# Reading an Antibody Interface Swap by Swap

Target, a nucleotidyltransferase/DNA polymerase involved in DNA repair, from *Agrobacterium* (possibly one domain of it): MARVVSIFLPSLPTDRIRRDDPAIPDDQPIAVIAKSGSKRWVSSADVAAQKIGVRVGMPAAKAQAILRGLMLVPVCA

Starting binder, an antibody Fv with a heavy chain (HC) and a light chain (LC), each numbered sequentially: VH: EVKLEESGGGLVQPGGSMKLSCVASGFTSSYYKMNWVRQSPEKGLEWVAEIGVVGSRRVTYYAESVKGRFTISSDKSKRSVYLQMNNLRAEDTGIYFCSLILNLSEYWGQGTLVTVSS VL: QAVVTQESALTTSPGETVTLTCRSSTGEEIENGVVNWVQEKPDHLFTGLIGGDDHRNPGVPARFSGSLIGDKAALTITGAQTDDEAIYFCALFLPDYAVFGGGTKLTVL

This is the structural model for those sequences.
Amino acid sequence: MARVVSIFLPSLPTDRIRRDDPAIPDDQPIAVIAKSGSKRWVSSADVAAQKIGVRVGMPAAKAQAILRGLMLVPVCA
Amino acid sequence: EVKLEESGGGLVQPGGSMKLSCVASGFTSSYYKMNWVRQSPEKGLEWVAEIGVVGSRRVTYYAESVKGRFTISSDKSKRSVYLQMNNLRAEDTGIYFCSLILNLSEYWGQGTLVTVSS
Amino acid sequence: QAVVTQESALTTSPGETVTLTCRSSTGEEIENGVVNWVQEKPDHLFTGLIGGDDHRNPGVPARFSGSLIGDKAALTITGAQTDDEAIYFCALFLPDYAVFGGGTKLTVL
Repeated sequence: MARVVSIFLPSLPTDRIRRDDPAIPDDQPIAVIAKSGSKRWVSSADVAAQKIGVRVGMPAAKAQAILRGLMLVPVCA
Repeated sequence: EVKLEESGGGLVQPGGSMKLSCVASGFTSSYYKMNWVRQSPEKGLEWVAEIGVVGSRRVTYYAESVKGRFTISSDKSKRSVYLQMNNLRAEDTGIYFCSLILNLSEYWGQGTLVTVSS
Repeated sequence: QAVVTQESALTTSPGETVTLTCRSSTGEEIENGVVNWVQEKPDHLFTGLIGGDDHRNPGVPARFSGSLIGDKAALTITGAQTDDEAIYFCALFLPDYAVFGGGTKLTVL
């Protein structure tokens, strides 16, 4: 059985979103949003979003209040 | 060191126009926001307008009391923001501050006085 | 549209810990917004203290800390100094607007 090393990379899912949608501007901050019931929170954020203060686990509305130009993308659902 | 400097305040009659400027320096980033906030004895601190700098894009928001009369803008080649104020009213009188929010830290200028009076 | 409420005045003594609070209309606005804390000294000298609820601005003394406690935001001064006598405002940033509290006048005797 191959040994798997799991590394947490907070921007990795946003890198994939950019590759899958080349219409996204290069300078667009992105956060991936997880949802459970009525709760929505940041599951991933690119470097630009992290620099302005967006953090994994943060409520989606709070992330928008930090930077209103933030693009919210639902996680694979 | 982050520095902010407002200018452009003064005395203006009701119905008049005025343009405020804020020059920000001492940082390098393509992602930040700047606000105009005014202070008066009657209302305390009142948020007026915001411009978010998002790479090459600008995103603007306004307090309901100033929508349609005030316009916030920025100069791409300078870290400057402006507040164009039209159709001024007595209740717009106050000290106008610009503030910068950068990496969660907030910085304030010294303020510029706007007096709207006959 | 949210209303932000702060204590109008608080009194403390040098060396004491004091906590200033910031409440919103339902409390949900605090949880779903961003709270900043700003200090005003004479004459209209504003200094940012805390941003993003709990991020201390560069140069702000470590005795100042921000937090969310329940449905309120709090500014705690651990070991108050006479120079901390000032007016403290909380500002609540929401996706479409921002609103300031009325400010708390802190007296240090």

Every structure and every binding outcome described here was computed by a model; none was measured.

## HC N103A, LC D53N and LC D96S

The first variant changed three binder residues in the starting design, which was the current lead. HC Asn103, in CDR-H3, lightly contacted target Lys51 and Ile52. LC Asp53, in CDR-L2, formed a salt bridge with target Lys62, and LC Asp96, in CDR-L3, grazed target Arg68. If these swaps were made, the binder was predicted to bind the target far worse, so the lead stood. The model could not place the variant reliably, leaving no new contacts to read. One plausible factor is that neutral Asn53 could not keep the salt bridge, but the three swaps were not separated.

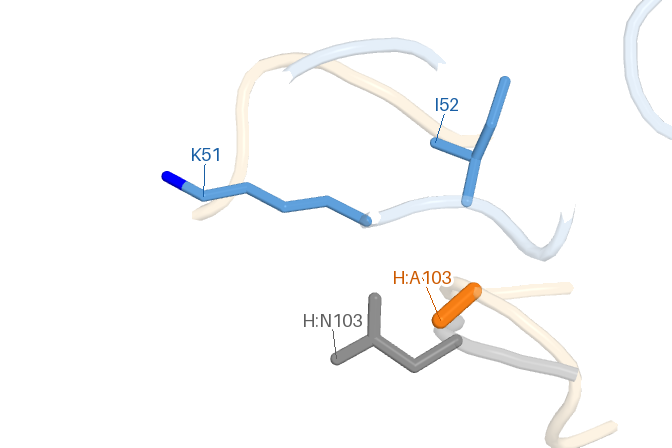
HC N103A beside target Lys51 and Ile52, with the old side chain in gray, the new one in orange and target residues in blue. The close-ups each come from a single predicted structure, whose polar contacts are dashed; the text goes by what most predictions agree on, which may be fewer bonds.

## HC Y31M and LC Y97E

HC Tyr31, in CDR-H1, hydrogen-bonded through its side chain to the backbone of target Asp27 and lay against Pro29, Ala48 and Ile52. LC Tyr97, in CDR-L3, used its own backbone to hydrogen-bond to target Arg68. Both were changed, and the predicted outcome for binding was essentially no change; the lead was kept. Met31 lost the hydrogen bond but held the same three packing contacts, which may be why little changed. Glu97 kept its backbone bond.

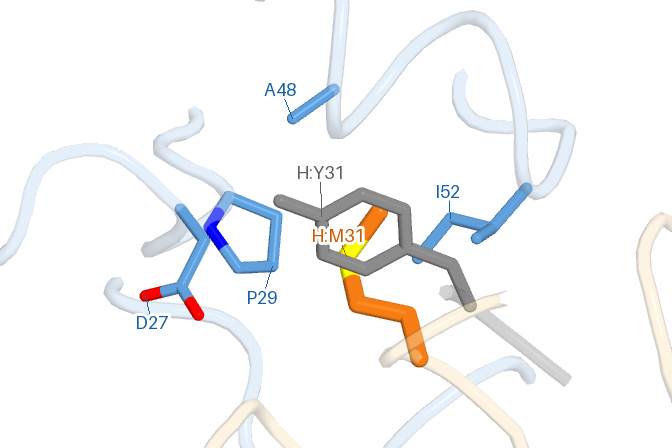
HC Y31M with target Asp27, Pro29, Ala48 and Ile52.

## HC S30K, HC K33R and HC N103A

HC Ser30, in CDR-H1, had no steady target contact. HC Lys33, in the same loop, hydrogen-bonded to the backbone of target Ala65 while sitting near the like-charged Arg68. HC Asn103 made only its light contacts with Lys51 and Ile52. It would seem that these swaps left affinity for the target higher, by the model's prediction, and all three were carried into a new current lead. Lys30 still touched nothing steadily. Arg33 kept the bond to Ala65 and also lay against Arg68, despite the like charge. Ala103 now packed against Ile52, a nonpolar pairing that may have helped, though no single swap can be credited.

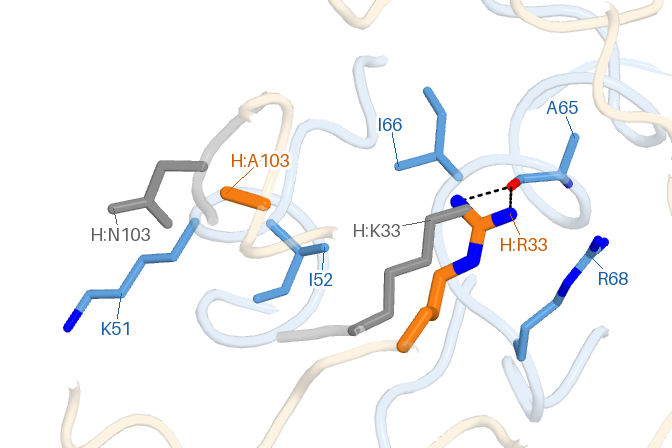
HC K33R and N103A with target Lys51, Ile52, Ala65, Ile66 and Arg68.

## HC G55D, HC R57Y and HC A103T

In the current lead, HC Gly55, in CDR-H2, brushed target Asp27. Its neighbor HC Arg57 hydrogen-bonded through its side chain to Gln28 and to the backbone of Gly69, and HC Ala103 lay against Ile52. With all three swaps logged, predicted affinity for the target was much worsened, and the lead stayed put. Tyr57 kept the Gly69 bond and gained packing on Asp27 and Pro29, but lost Gln28. Thr103 traded its Ile52 contact for a hydrogen bond to the Lys51 backbone. Asp55 made no steady contact; its negative charge near acidic Asp27 may have been unfavorable. HC Tyr31 also lost its Asp27 bond and its packing on Pro29.

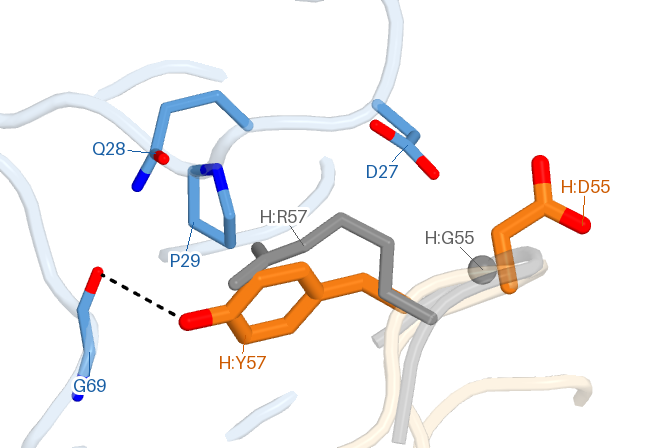
HC G55D and R57Y with target Asp27, Gln28, Pro29 and Gly69.

## LC G33D and LC P95A

LC Gly33, in CDR-L1, made a backbone hydrogen bond to target Lys62. LC Pro95, in CDR-L3, packed against Ala61 and Gln64 and hydrogen-bonded to Arg68 through its backbone. In this variant, recognition of the target was predicted to be far poorer than in the current lead, which was retained. Asp33 lost its steady contact. Ala95 kept the backbone bond but not the packing, perhaps because its side chain is smaller. The two effects cannot be told apart.

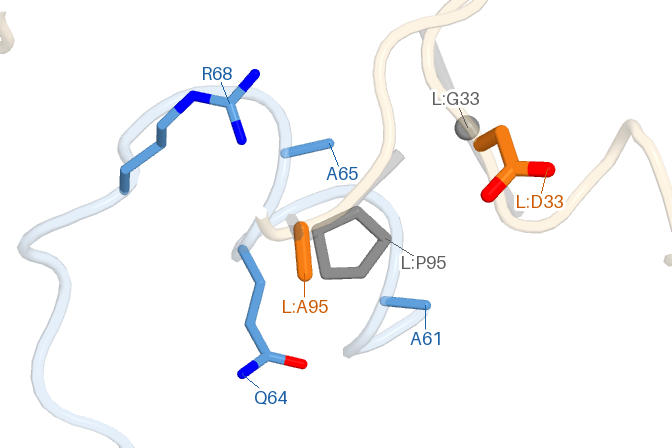
LC G33D and P95A with target Ala61, Gln64, Ala65 and Arg68.

## HC S56A and HC R57S

HC Ser56, in CDR-H2, made a backbone hydrogen bond to target Asp27, while HC Arg57 held Gln28 and the Gly69 backbone with its side chain. Given both swaps, the variant was expected to fall short of the current lead in binding the target, and neither was adopted. Ala56 preserved the backbone bond. Ser57 lost both of Arg57's bonds, plausibly because its side chain is much shorter.

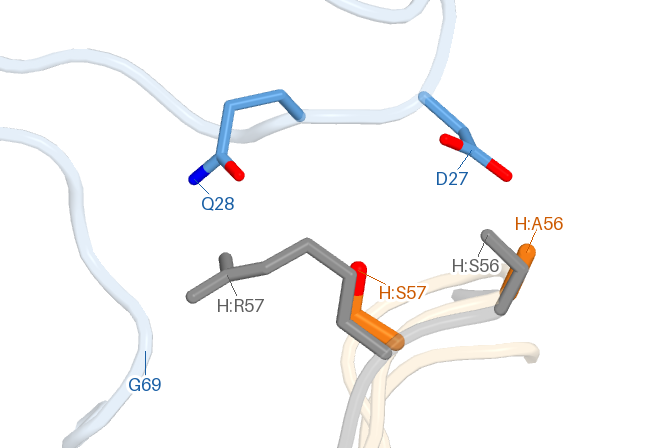
HC S56A and R57S with target Asp27, Gln28 and Gly69.

## HC G55A, HC R57I and LC E31K

HC Gly55 still brushed Asp27 and HC Arg57 still held Gln28 and Gly69. LC Glu31, in CDR-L1, lightly touched target Pro59 and Lys62. If these swaps were made, the binder was predicted to bind the target far worse, and the lead was unchanged. Ala55 packed against Asp27, but Ile57 only skimmed Gln28, and HC Ser56 lost its backbone bond to Asp27. Isoleucine's side chain cannot hydrogen-bond, a likely part of the loss. Lys31 kept only a faint contact with Lys62.

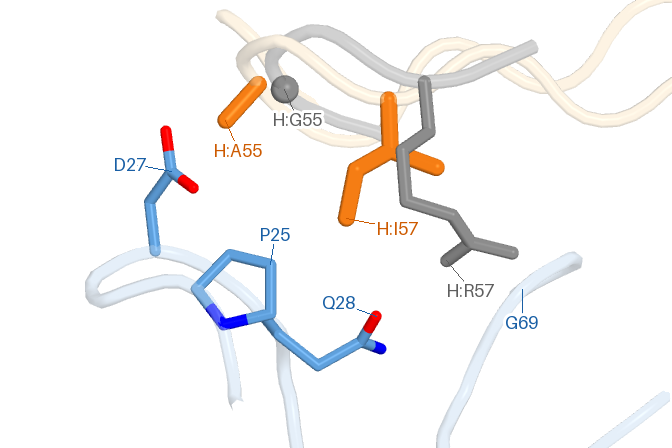
HC G55A and R57I with target Pro25, Asp27, Gln28 and Gly69.

## HC R33D, HC G55N and HC S56K

HC Arg33 bonded to the Ala65 backbone and packed against Arg68, HC Gly55 brushed Asp27, and HC Ser56 made its backbone bond to Asp27. All three were changed, and the predicted outcome for binding was about level, so the lead was kept. Asp33 packed against Leu67 and Arg68 and hydrogen-bonded to the Arg68 backbone. Asn55 merely grazed Met71, and Lys56 had no steady contact. HC Tyr31 shifted to bond with Asp27 itself and pack against Gln28, giving up Ala48 and Ile52. Asp33's charge, opposite to that of Arg68, may have offset losses elsewhere.

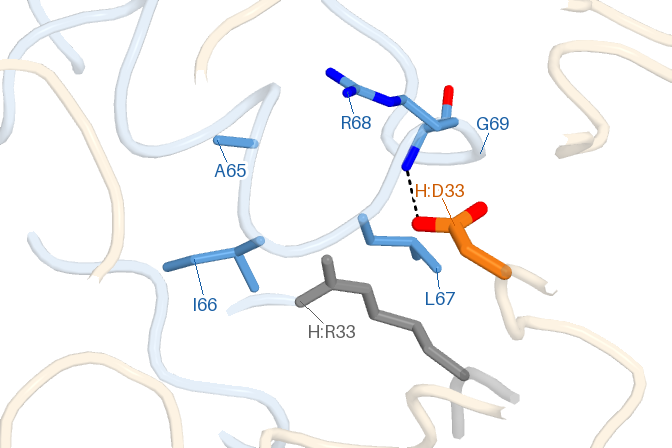
HC R33D with target Ala65, Ile66, Leu67, Arg68 and Gly69.

## HC R33K, LC G33D and LC P95Y

HC Arg33 held the Ala65 backbone and lay against Arg68. LC Gly33 made its backbone bond to Lys62, and LC Pro95 packed on Ala61 and Gln64 while its backbone bonded to Arg68. It would seem that these swaps left affinity for the target lower, as predicted, and the lead remained. HC Lys33 kept the Ala65 bond but not the Arg68 packing. LC Asp33 kept its backbone bond this time. Tyr95 also kept its own, but packed against Arg68 instead of Ala61 and Gln64. HC Ala103 lost Ile52. With contacts both gained and lost, no one cause stands out.

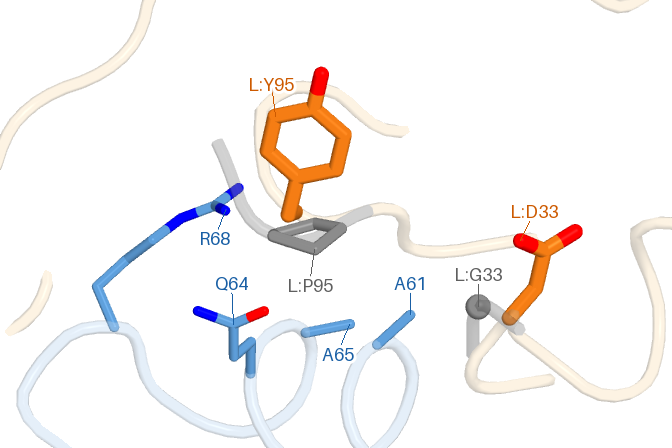
LC G33D and P95Y with target Ala61, Gln64, Ala65 and Arg68.

## HC R33Y and HC G52H

HC Arg33 had the same Ala65 and Arg68 contacts as before; HC Gly52, in CDR-H2, had no steady one. With both swaps logged, predicted affinity for the target was much worsened, and neither was kept. Tyr33 only skimmed Ala65 and Ile66. His52 packed against Leu67 and Arg68 and hydrogen-bonded to the Arg68 backbone, while HC Ala103 lost Ile52. These mixed contacts do not explain so large a drop.

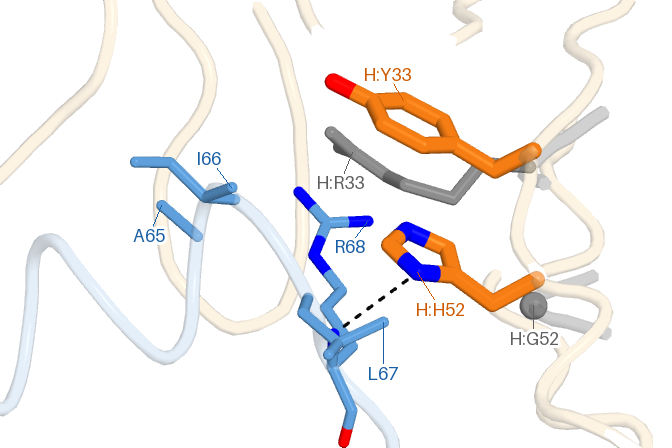
HC R33Y and G52H with target Ala65, Ile66, Leu67 and Arg68.

## LC I30L and LC P95L

LC Ile30, in CDR-L1, lightly touched target Lys62. LC Pro95 packed against Ala61 and Gln64, with its backbone bonded to Arg68. In this variant, recognition of the target was predicted to be far poorer than in the current lead, which stood. The modeled placement was too uncertain to show what either leucine did, so the cause stays open.

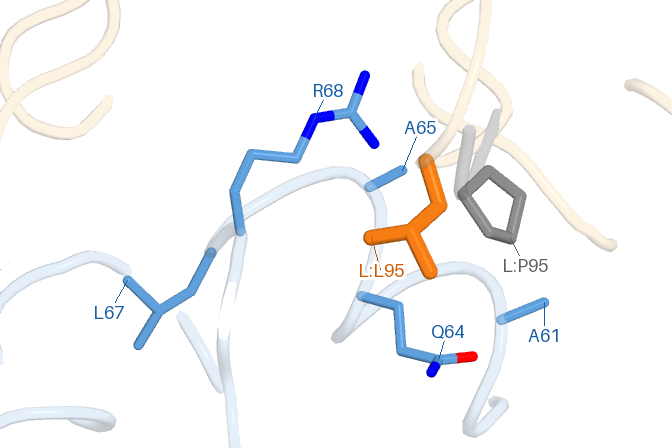
LC P95L with target Ala61, Gln64, Ala65, Leu67 and Arg68.

## HC R33F and HC A103N

HC Arg33 bonded to the Ala65 backbone and packed against Arg68 despite their like charges. HC Ala103 lay against Ile52. Given both swaps, the variant was expected to surpass the current lead in binding the target, and it became the new lead, carrying Phe33 and Asn103 alongside the earlier Lys30. Phe33 gave up the Ala65 bond but packed against Leu67 and Arg68. Removing a positive charge beside Arg68 while adding a nonpolar ring may have helped. Asn103 only grazed Lys51. HC Val59, in CDR-H2, gained packing on Arg68 and Gly69, while LC Pro95 lost its backbone bond.

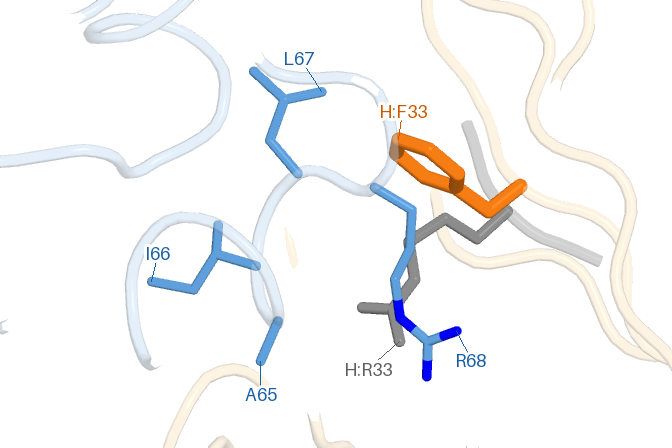
HC R33F with target Ala65, Ile66, Leu67 and Arg68.

## HC N103A and LC D96S

In the new lead, HC Asn103 lightly touched Lys51 and LC Asp96 lightly touched Arg68. If these swaps were made, the binder was predicted to bind the target about equally well, and the lead was not replaced. Ala103 packed against Ile52 again, while Ser96 had no steady contact. Asp96's slight original contact may explain why its loss cost little.

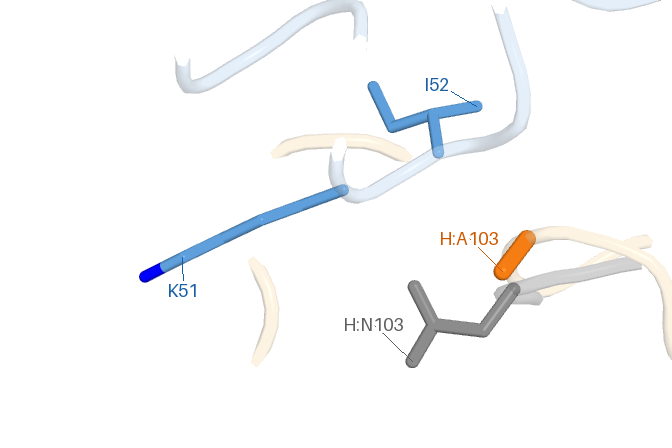
HC N103A with target Lys51 and Ile52.

## HC S29A, LC E29D and LC E31I

HC Ser29, in CDR-H1, and LC Glu29, in CDR-L1, had no steady contacts; LC Glu31 skimmed Pro59 and Lys62. All three were changed, and the predicted outcome for binding was roughly no change, so the lead stayed. Ala29 and Asp29 remained without steady contacts, and Ile31 still skimmed the same residues. Elsewhere, HC Phe33 lost Leu67 while HC Tyr31 gained it, one of several small trades. The edited positions' minor roles fit the result.

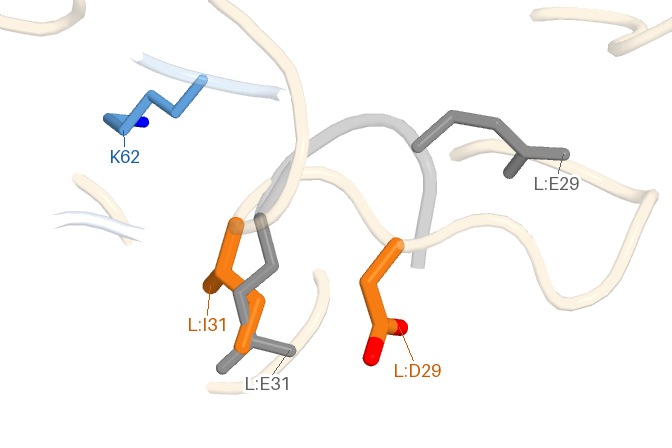
LC E29D and E31I with target Lys62.

## HC F33T and LC Y97F

HC Phe33 packed against Leu67 and Arg68, and LC Tyr97 made its backbone bond to Arg68. It would seem that these swaps left affinity for the target lower, by prediction, and the lead held. Thr33 had no steady contact, likely because it is smaller and lacks an aromatic ring. Phe97 kept the backbone bond.

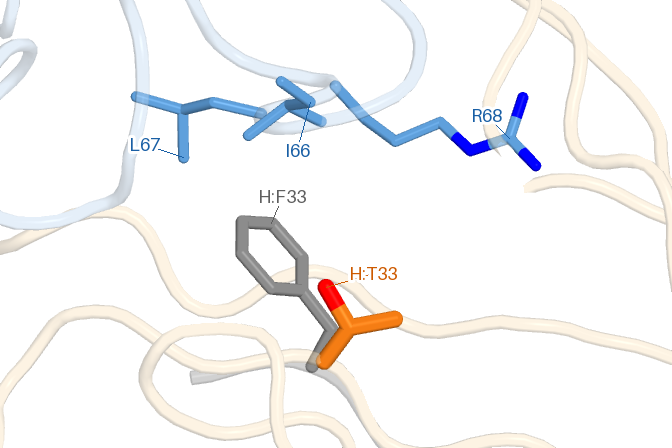
HC F33T with target Ile66, Leu67 and Arg68.

## LC N32E, LC L94D and LC P95Y

LC Asn32, in CDR-L1, shared a backbone-to-backbone hydrogen bond with Lys62. LC Leu94, in CDR-L3, bonded to Arg68 through its backbone, and LC Pro95 packed on Ala61 and Gln64. With all three swaps logged, predicted affinity for the target was much worsened, and none was adopted. No dependable placement emerged, so the contacts cannot explain the drop.

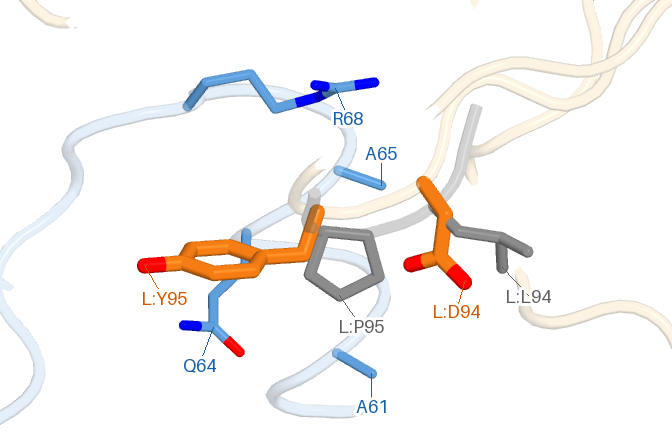
LC L94D and P95Y with target Ala61, Gln64, Ala65 and Arg68.

## LC N32L and LC Y97Q

LC Asn32 and LC Tyr97 still made their backbone bonds to Lys62 and Arg68. In this variant, recognition of the target was predicted to be poorer than in the current lead, which was kept. Both backbone bonds survived, and Leu32 even added packing on Pro59. The contacts therefore do not explain the decline.

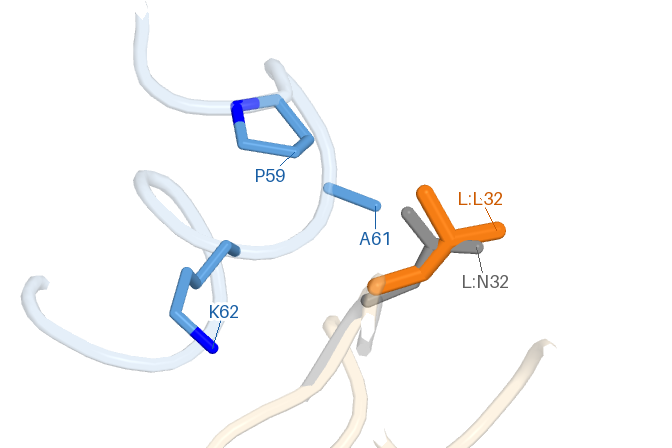
LC N32L with target Pro59, Ala61 and Lys62.

## HC G55W and HC L104Q

HC Gly55 brushed Asp27, and HC Leu104, in CDR-H3, lightly touched Ile52, Gly53 and Ile66. Given both swaps, the variant was expected to fall far short of the current lead in binding the target, and the lead stood. Trp55 packed against Asp27, but HC Tyr31 lost its bond to and packing on that residue, and HC Arg57 lost the Gly69 backbone. Tryptophan's bulk may have disturbed its neighbors. Gln104 still skimmed Ile52 and Gly53, but not Ile66.

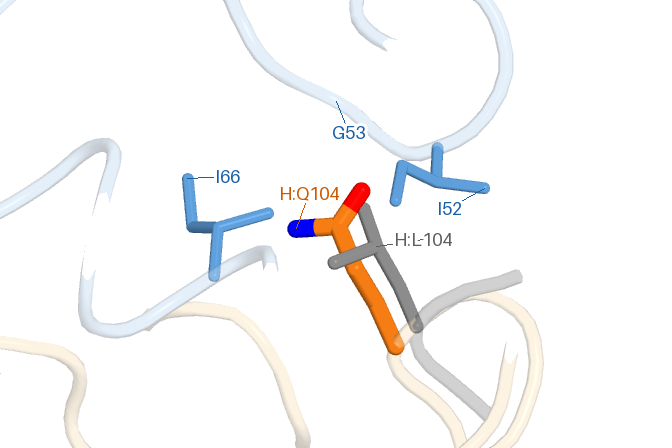
HC L104Q with target Ile52, Gly53 and Ile66.

## The overall best design

The best design was the HC R33F and A103N variant. Relative to the start, it differed only by HC S30K and K33F, since position 103 had returned to asparagine. It was predicted to bind far better than the starting design, with moderate confidence in its modeled interface.

Final binder, heavy and light chains: VH: EVKLEESGGGLVQPGGSMKLSCVASGFTSKYYFMNWVRQSPEKGLEWVAEIGVVGSRRVTYYAESVKGRFTISSDKSKRSVYLQMNNLRAEDTGIYFCSLILNLSEYWGQGTLVTVSS VL: QAVVTQESALTTSPGETVTLTCRSSTGEEIENGVVNWVQEKPDHLFTGLIGGDDHRNPGVPARFSGSLIGDKAALTITGAQTDDEAIYFCALFLPDYAVFGGGTKLTVL

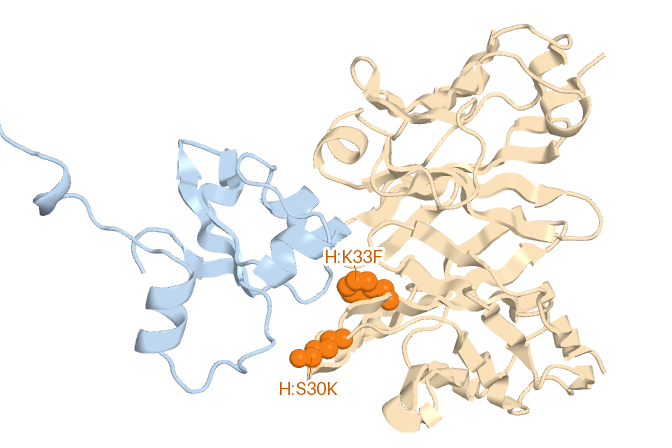
The whole final complex, with the target in pale blue, the binder in pale orange and the side chains that differ from the start as orange spheres.

## What this target wants from a binder

The predictions favored an aromatic, uncharged phenylalanine at HC 33, against target Leu67 and Arg68. Threonine there came with a loss. Tyrosine did too, alongside G52H, so an aromatic ring alone was no guarantee. Aspartate roughly held level with arginine, in company with other swaps.

At HC 57, they favored a long side chain able to hydrogen-bond, as arginine did with Gln28 and the Gly69 backbone. Tyrosine, serine and isoleucine all appeared in weaker variants, though never alone. Glycine looked safest at HC 55: aspartate, alanine and tryptophan each accompanied large losses, while asparagine came through about level. HC Tyr31 packed on Pro29, Ala48 and Ile52, a role methionine seemed able to fill.

On the light chain, an acidic residue at 53 suited Lys62. D53N is the main suspect in the first variant, because N103A and D96S together were about neutral in a later lead. Proline at LC 95 was best left alone: alanine, leucine and tyrosine all came with losses, again in company. Glycine at LC 33 and asparagine at LC 32 also merit caution about change. Keeping a backbone bond did not guarantee keeping predicted affinity.

HC 103 accepted asparagine or alanine, and LC 96 tolerated serine. Lys30's own contribution remains unknown, since it touched nothing steadily and was never tested alone. The broad pattern is to meet Lys62 with negative charge, cover Leu67 and Arg68 with a nonpolar ring, and avoid crowding the turn near Asp27.